Mutating a minibinder against an Xcc1710-like protein

The starting design was a helical minibinder of 85 residues, set against an Xcc1710-like domain-containing protein from Burkholderiales. The structures and binding effects described here are computed estimates that only experiments could confirm.

Target sequence: MKLQPDNSGAHQGITAYGSAFVEVNGIRYTHSIIVMPEGPVRAWPAPSFAALTHACFQDLIQTLSGSAMIELLLFGSGARLRFPSPQLMTPFVERNIALETMDSHAACRTYNILAAEGRRVAAALLVGPDA

Starting binder: MSEEERRLSEEFIRRVQRAFRKLARSTKDPEARAYARFFVKHPRYGAKFVALSEDGLIPAFVRAGLSARYRAFKKELLELFNRER

Predicted structure:
Amino acid sequence: MKLQPDNSGAHQGITAYGSAFVEVNGIRYTHSIIVMPEGPVRAWPAPSFAALTHACFQDLIQTLSGSAMIELLLFGSGARLRFPSPQLMTPFVERNIALETMDSHAACRTYNILAAEGRRVAAALLVGPDA
Amino acid sequence: MSEEERRLSEEFIRRVQRAFRKLARSTKDPEARAYARFFVKHPRYGAKFVALSEDGLIPAFVRAGLSARYRAFKKELLELFNRER
Repeated sequence: MKLQPDNSGAHQGITAYGSAFVEVNGIRYTHSIIVMPEGPVRAWPAPSFAALTHACFQDLIQTLSGSAMIELLLFGSGARLRFPSPQLMTPFVERNIALETMDSHAACRTYNILAAEGRRVAAALLVGPDA
Repeated sequence: MSEEERRLSEEFIRRVQRAFRKLARSTKDPEARAYARFFVKHPRYGAKFVALSEDGLIPAFVRAGLSARYRAFKKELLELFNRER
């Protein structure tokens, strides 16, 4: 599906997605990624929902802490809505970053809307054949 | 309620915590129960969750076409907050 992010003086956003990929600024990614309003798309070593660990969420928080203050993280849980164990949110409590869960395609659409509104939002997306 | 972390009152935080305690006891949804218990343990964070939801995230979620299950989950959590005094 192609998306139309707002390009007026803002970073280009998520431009397409399919069953096993997400495209950001016209570049296709077939693995899990972290998208932030500024800076490059980052790889997220989280291949599937079943493989999620505390280490995955610690890595995510460390990545977010190297950027401007993010108020909200959109977690894309892959092909279907699946809620992580709330204990995995502990690093987000410590950094006071809200975490919202949705399937990865919904997270792409929500990210574009919120980023276009100027919100301090990031997306961590499970992407790939096993996502 | 932009900047709600800086503006959250202790009364608002206590009201949110009470709502999540009620949700944890009354809900039939095990995921909602687990999240409610987590927010009882972290009341300022639970207050942030509620405040951001009221600050316009719901309209953005609707425009994004979020699933009915997600909307029902979020609605259940927020309904108890609106009834708690």

The binder's second helix laid Tyr35 and Phe38 across a hydrophobic patch formed by target Phe83, Pro86, Met89 and Val93. Its third helix met target Asn96 through Leu99, its fourth rested on the target helix bearing Thr110, Ile113 and Leu114, and its fifth reached target Glu100.

The first variant combined tyrosine 35 to tryptophan, tyrosine 45 to tryptophan and alanine 60 to valine. Predicted affinity fell sharply. Both tyrosines had hydrogen-bonded to the target backbone, which bulkier rings without hydroxyls may have been unable to do. No reliable pose emerged to show which mutation mattered.

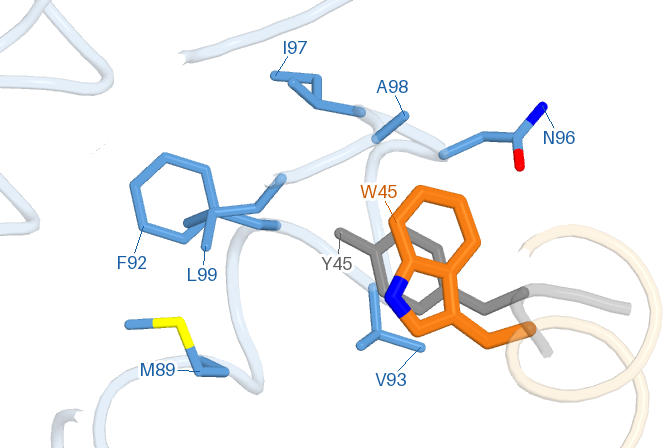
Tyrosine 45 to tryptophan, with the old side chain gray, the new one orange, and target residues including Phe92 and Val93 blue. Throughout, dashed lines are the polar contacts of just the one model drawn; the description keeps to bonds found in a majority of the models.

Lysine 48 to asparagine, in the third helix, came out far behind in the prediction. The lysine had lain along target Asn96, Ile97 and Ala98. Asparagine may be too short to cover that stretch, though the variant could not be placed with confidence.

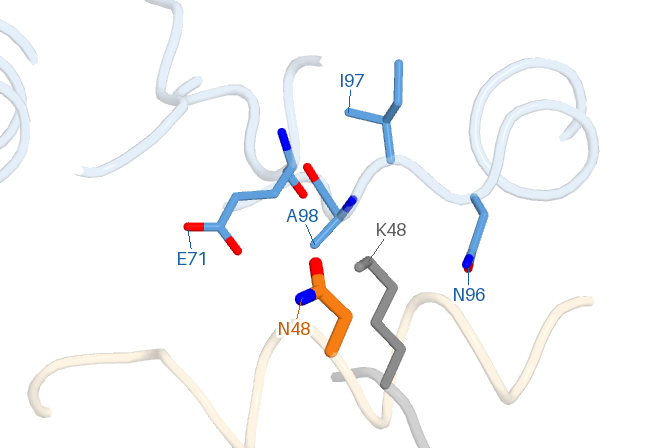
Lysine 48 to asparagine, overlaid on the earlier pose beside target Asn96, Ile97 and Ala98.

Tyrosine 70 to alanine, in the fifth helix, was predicted to be neutral. The tyrosine had touched target Phe83 and hydrogen-bonded to Glu100, whereas alanine only grazed target Leu81. Those tyrosine contacts appeared dispensable.

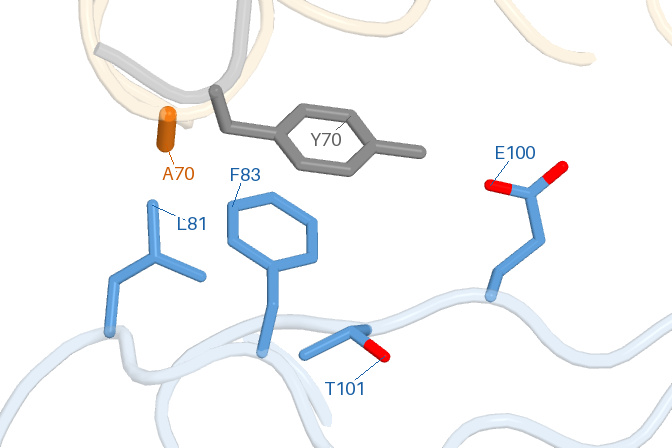
Tyrosine 70 to alanine, near target Leu81, Phe83 and Glu100.

With tyrosine 35 to alanine, computed binding went down steeply. The ring had nestled among target Phe83, Pro86 and Met89, with a hydrogen bond to the Pro84 backbone. A methyl group could probably replace neither function, and no dependable pose remained.

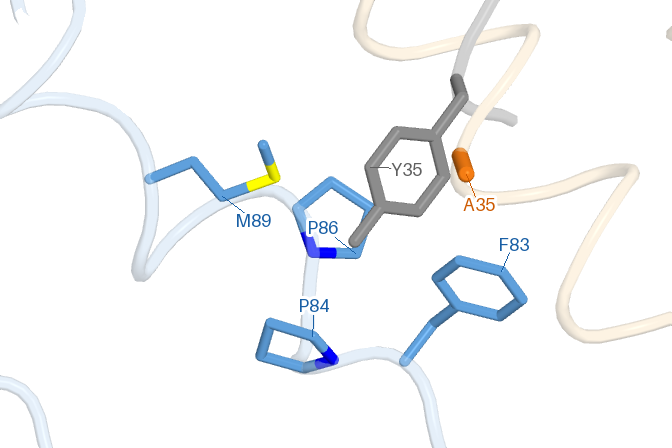
Tyrosine 35 to alanine, among target Phe83, Pro84, Pro86 and Met89.

Leucine 52 to aspartate, leucine 57 to phenylalanine and phenylalanine 73 to leucine were together predicted to be strongly deleterious. Binder Leu57, in a loop, had rested against target Leu72 and Leu114, but its replacement merely brushed Glu100. The whole binder shifted, losing fourth-helix contacts with target Thr110 and Leu114, and no single mutation could be blamed.

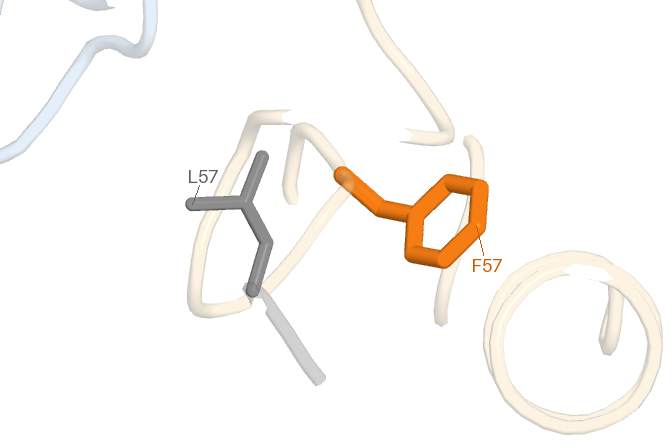
Leucine 57 to phenylalanine, with the old binder overlaid on the new pose.

Alanine 60 to valine, in the fourth helix, left predicted affinity about level. Valine kept the contact with target Leu114 and added Ile113, while binder Leu57 lost target Leu72. This tolerance suggested that the first variant had suffered from one or both tryptophans.

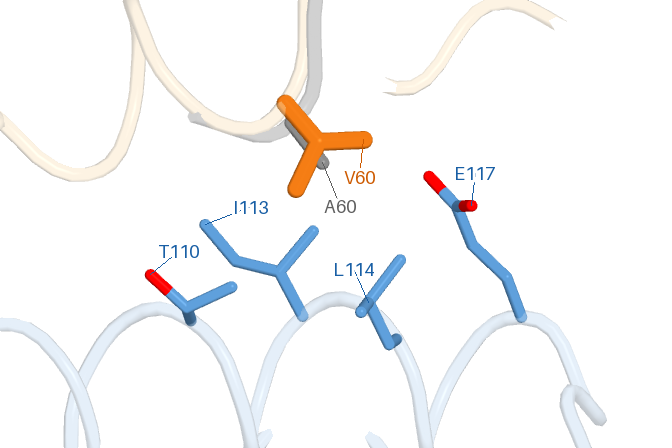
Alanine 60 to valine, beside target Ile113 and Leu114.

Tyrosine 45 to phenylalanine, in the third helix, came out even in the prediction. Removing the hydroxyl cost the hydrogen bonds to the target backbone at Ile97 and Leu99, but the ring stayed on Phe92 and Val93 and reached Met89. Aromatic packing seemed to matter more here than the hydroxyl.

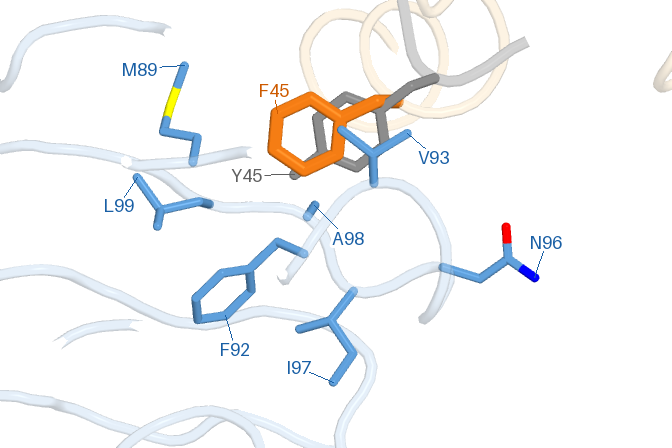
Tyrosine 45 to phenylalanine, near target Met89, Phe92 and Val93.

After tyrosine 70 to leucine, computed binding was essentially unchanged. Leucine gave up target Phe83 and Glu100 and only skimmed Thr101 and Met102, again implying that this design depended little on the tyrosine.

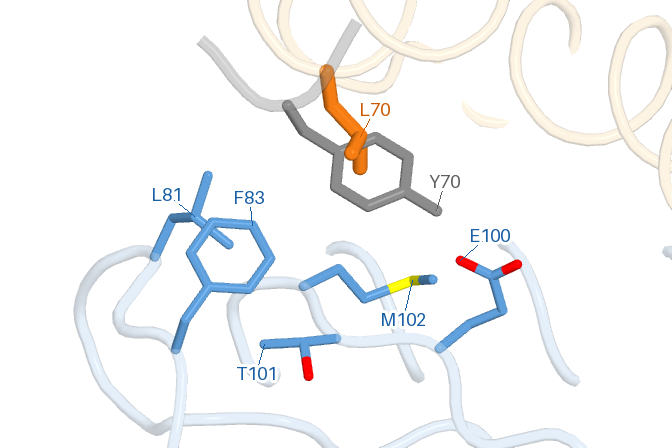
Tyrosine 70 to leucine, near target Glu100, Thr101 and Met102.

A variant with glutamate 5 to lysine, lysine 48 to isoleucine and aspartate 55 to valine fell far behind in the prediction and had no trustworthy pose. Binder Glu5 had made no steady target contact, so the likelier causes were replacing Lys48 or removing the Asp55 salt bridge to target Arg119. The starting sequence remained the working design.

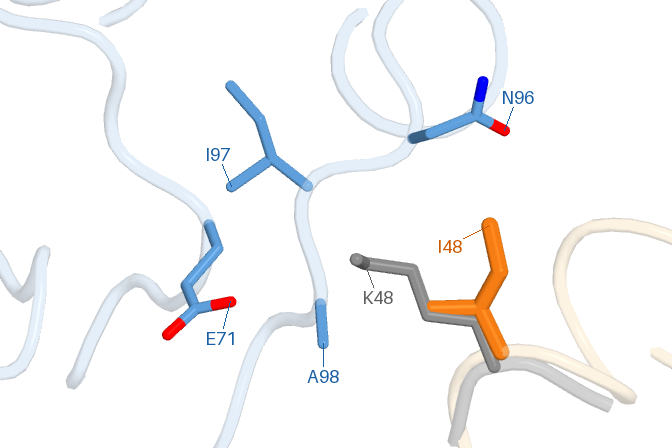
Lysine 48 to isoleucine, beside target Asn96, Ile97 and Ala98.

Next came phenylalanine 39 to tyrosine, phenylalanine 49 to lysine and phenylalanine 61 to asparagine. Predicted affinity rose, and this became the working design. In the third helix, binder Phe49 had hardly reached target Glu100, while lysine formed a salt bridge with it and a hydrogen bond to the Leu99 backbone. Binder Tyr39 eased away from target Met89, and Asn61 gave up the old ring's contacts with target Glu100 and Thr110. Pairing the acid with a positive charge was a plausible source of the gain, although none of the three mutations was tested alone.

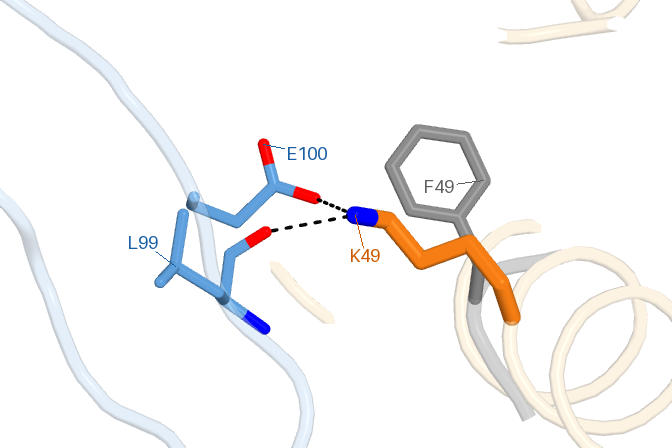
Phenylalanine 49 to lysine, beside target Leu99 and Glu100.

On this background, tyrosine 35 to isoleucine, leucine 57 to alanine and phenylalanine 73 to asparagine sent computed binding far down. Binder Tyr35 and Phe73 had both leaned on target Phe83, and binder Leu57 on target Leu72. Shrinking all three probably removed too much hydrophobic surface, but the new pose was too uncertain to read.

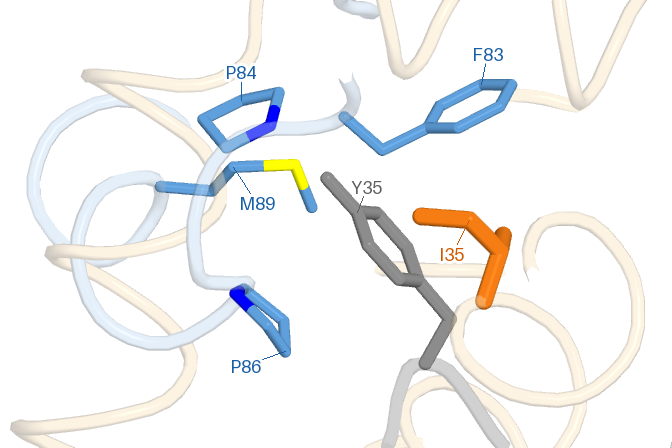
Tyrosine 35 to isoleucine, overlaid on the earlier pose near target Phe83 and Pro86.

Phenylalanine 38 to valine, tyrosine 45 to valine and tyrosine 70 to serine were jointly predicted to be highly deleterious. No convincing pose was found. Since position 70 had earlier tolerated smaller residues, suspicion fell on losing the rings at 38 and 45, which together had covered target Pro86, Met89, Phe92 and Val93.

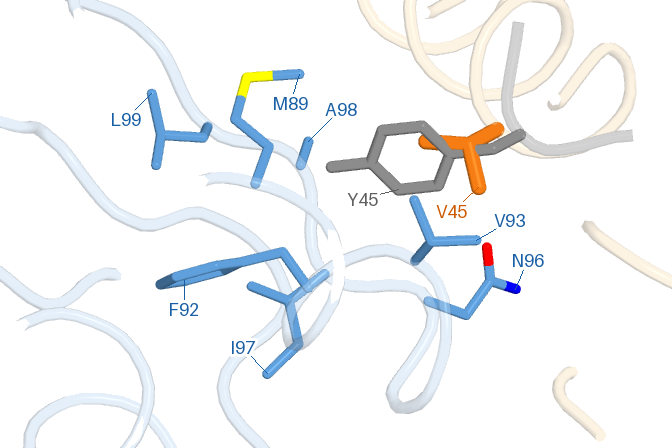
Tyrosine 45 to valine, overlaid on the earlier pose near target Phe92 and Val93.

When tyrosine 35 to alanine was tried in the updated working design, predicted affinity dropped heavily. This time the binder could be placed, and alanine kept neither the packing against target Phe83, Pro86 and Met89 nor the bond to Pro84. That supported reading the tyrosine as an anchor.

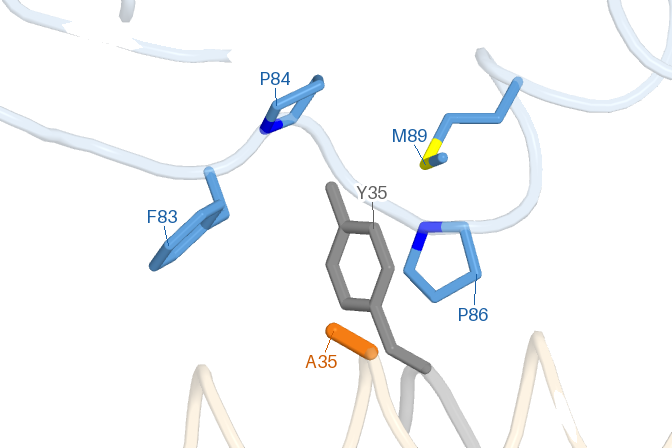
Tyrosine 35 to alanine, with target Phe83, Pro84, Pro86 and Met89.

Tyrosine 70 to glutamate came out behind in the prediction. A hydrogen bond to target Glu100 gave way to a negative charge close to that same acid. Alanine and leucine had shed the bond harmlessly in the starting design, so repulsion was the likelier explanation.

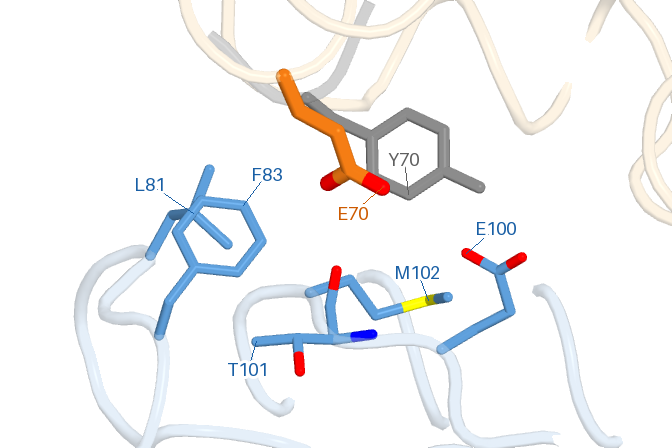
Tyrosine 70 to glutamate, near target Glu100 and Met102.

Valine 62 to alanine, in the fourth helix, lowered computed binding. Valine had touched both target Thr110 and Ile113, while alanine reached only Thr110. The branched side chain apparently supplied useful hydrophobic contact with the target helix.

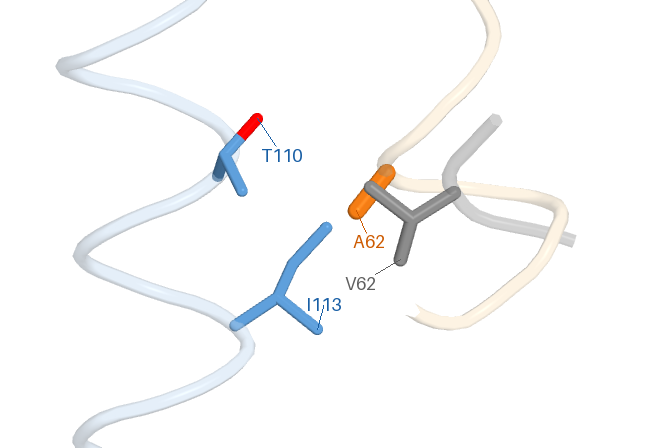
Valine 62 to alanine, beside target Thr110 and Ile113.

Combining tyrosine 35 to isoleucine, leucine 57 to alanine and tyrosine 70 to phenylalanine brought a large fall in predicted affinity. Binder Ile35 retained only target Phe83, Ala57 lost target Leu72 and a backbone hydrogen bond to Arg119, and Phe70 traded target Glu100 for Leu81. The result fitted the sensitivity of position 35 without isolating it.

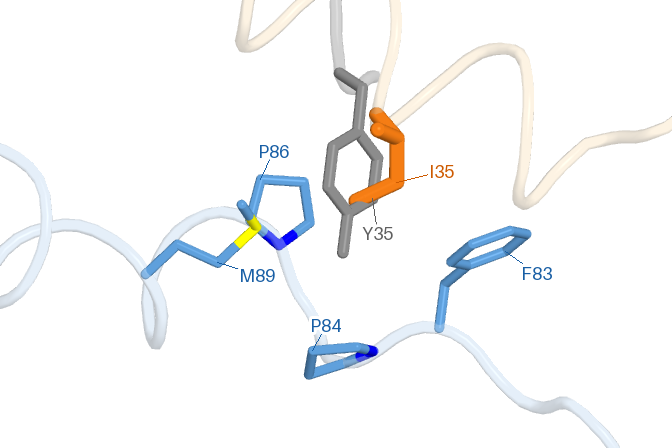
Tyrosine 35 to isoleucine, among target Phe83, Pro86 and Met89.

Serine 67 to tyrosine, in the loop before the fifth helix, was predicted to be severely deleterious. Serine had lightly touched target Leu81, and tyrosine found no steady partner. Farther away, binder Ala34 and Phe38 lost target Pro86 and Gln87, respectively. These changes did not clearly explain so large an effect.

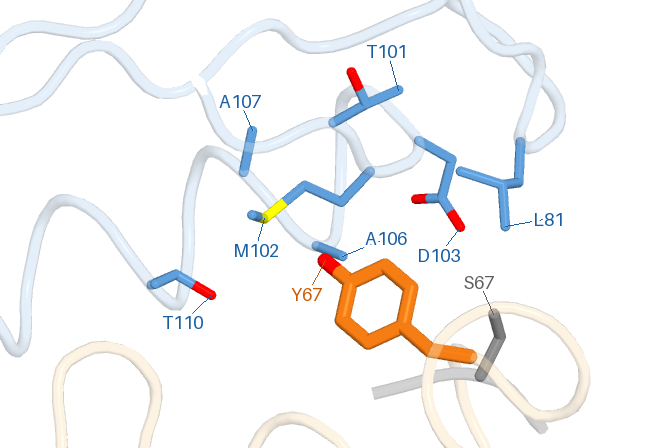
Serine 67 to tyrosine, near target Leu81, Met102 and Ala106.

With lysine 49 to arginine, computed binding went up, and the mutation was kept. Arginine preserved the salt bridge with target Glu100, lost the hydrogen bond to the Leu99 backbone and settled against Ala98. Its longer side chain and flat, charged tip may have let it pack and pair with the acid at once.

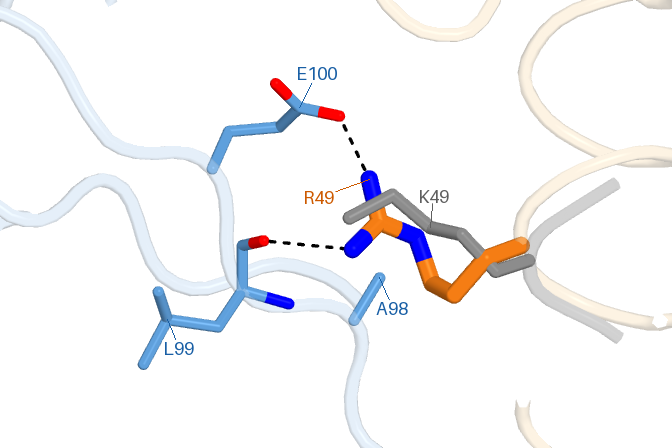
Lysine 49 to arginine, beside target Ala98, Leu99 and Glu100.

The best design overall thus carried phenylalanine 39 to tyrosine, phenylalanine 49 to arginine and phenylalanine 61 to asparagine. It came out far ahead of the start in the prediction, with a confidently modelled interface.

Final binder: MSEEERRLSEEFIRRVQRAFRKLARSTKDPEARAYARFYVKHPRYGAKRVALSEDGLIPANVRAGLSARYRAFKKELLELFNRER

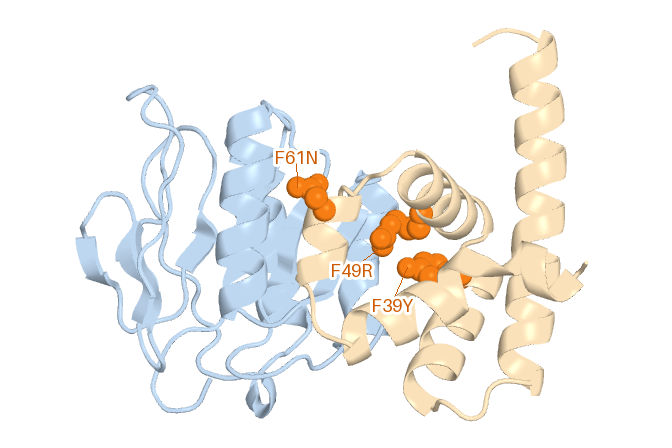
The final complex, with the target pale blue, the binder pale orange and the side chains that differ from the start as orange spheres.

For this target, the predictions favored aromatic cover over its hydrophobic patch from Phe83 to Val93. Binder Tyr35 had the clearest support, combining ring packing with a hydrogen bond to the target backbone. Position 45 accepted tyrosine or phenylalanine, while the case for Phe38 rested on its contacts and a combined variant. The predictions also favored a long lysine at 48 beside target Asn96, valine at 62 against target Ile113, and a positive residue at 49 facing target Glu100, with arginine ahead of lysine. They argued against trimming binder positions 35, 48 or 62, putting a bulky ring at 67, or placing an acid at the otherwise tolerant position 70, next to the target's Glu100.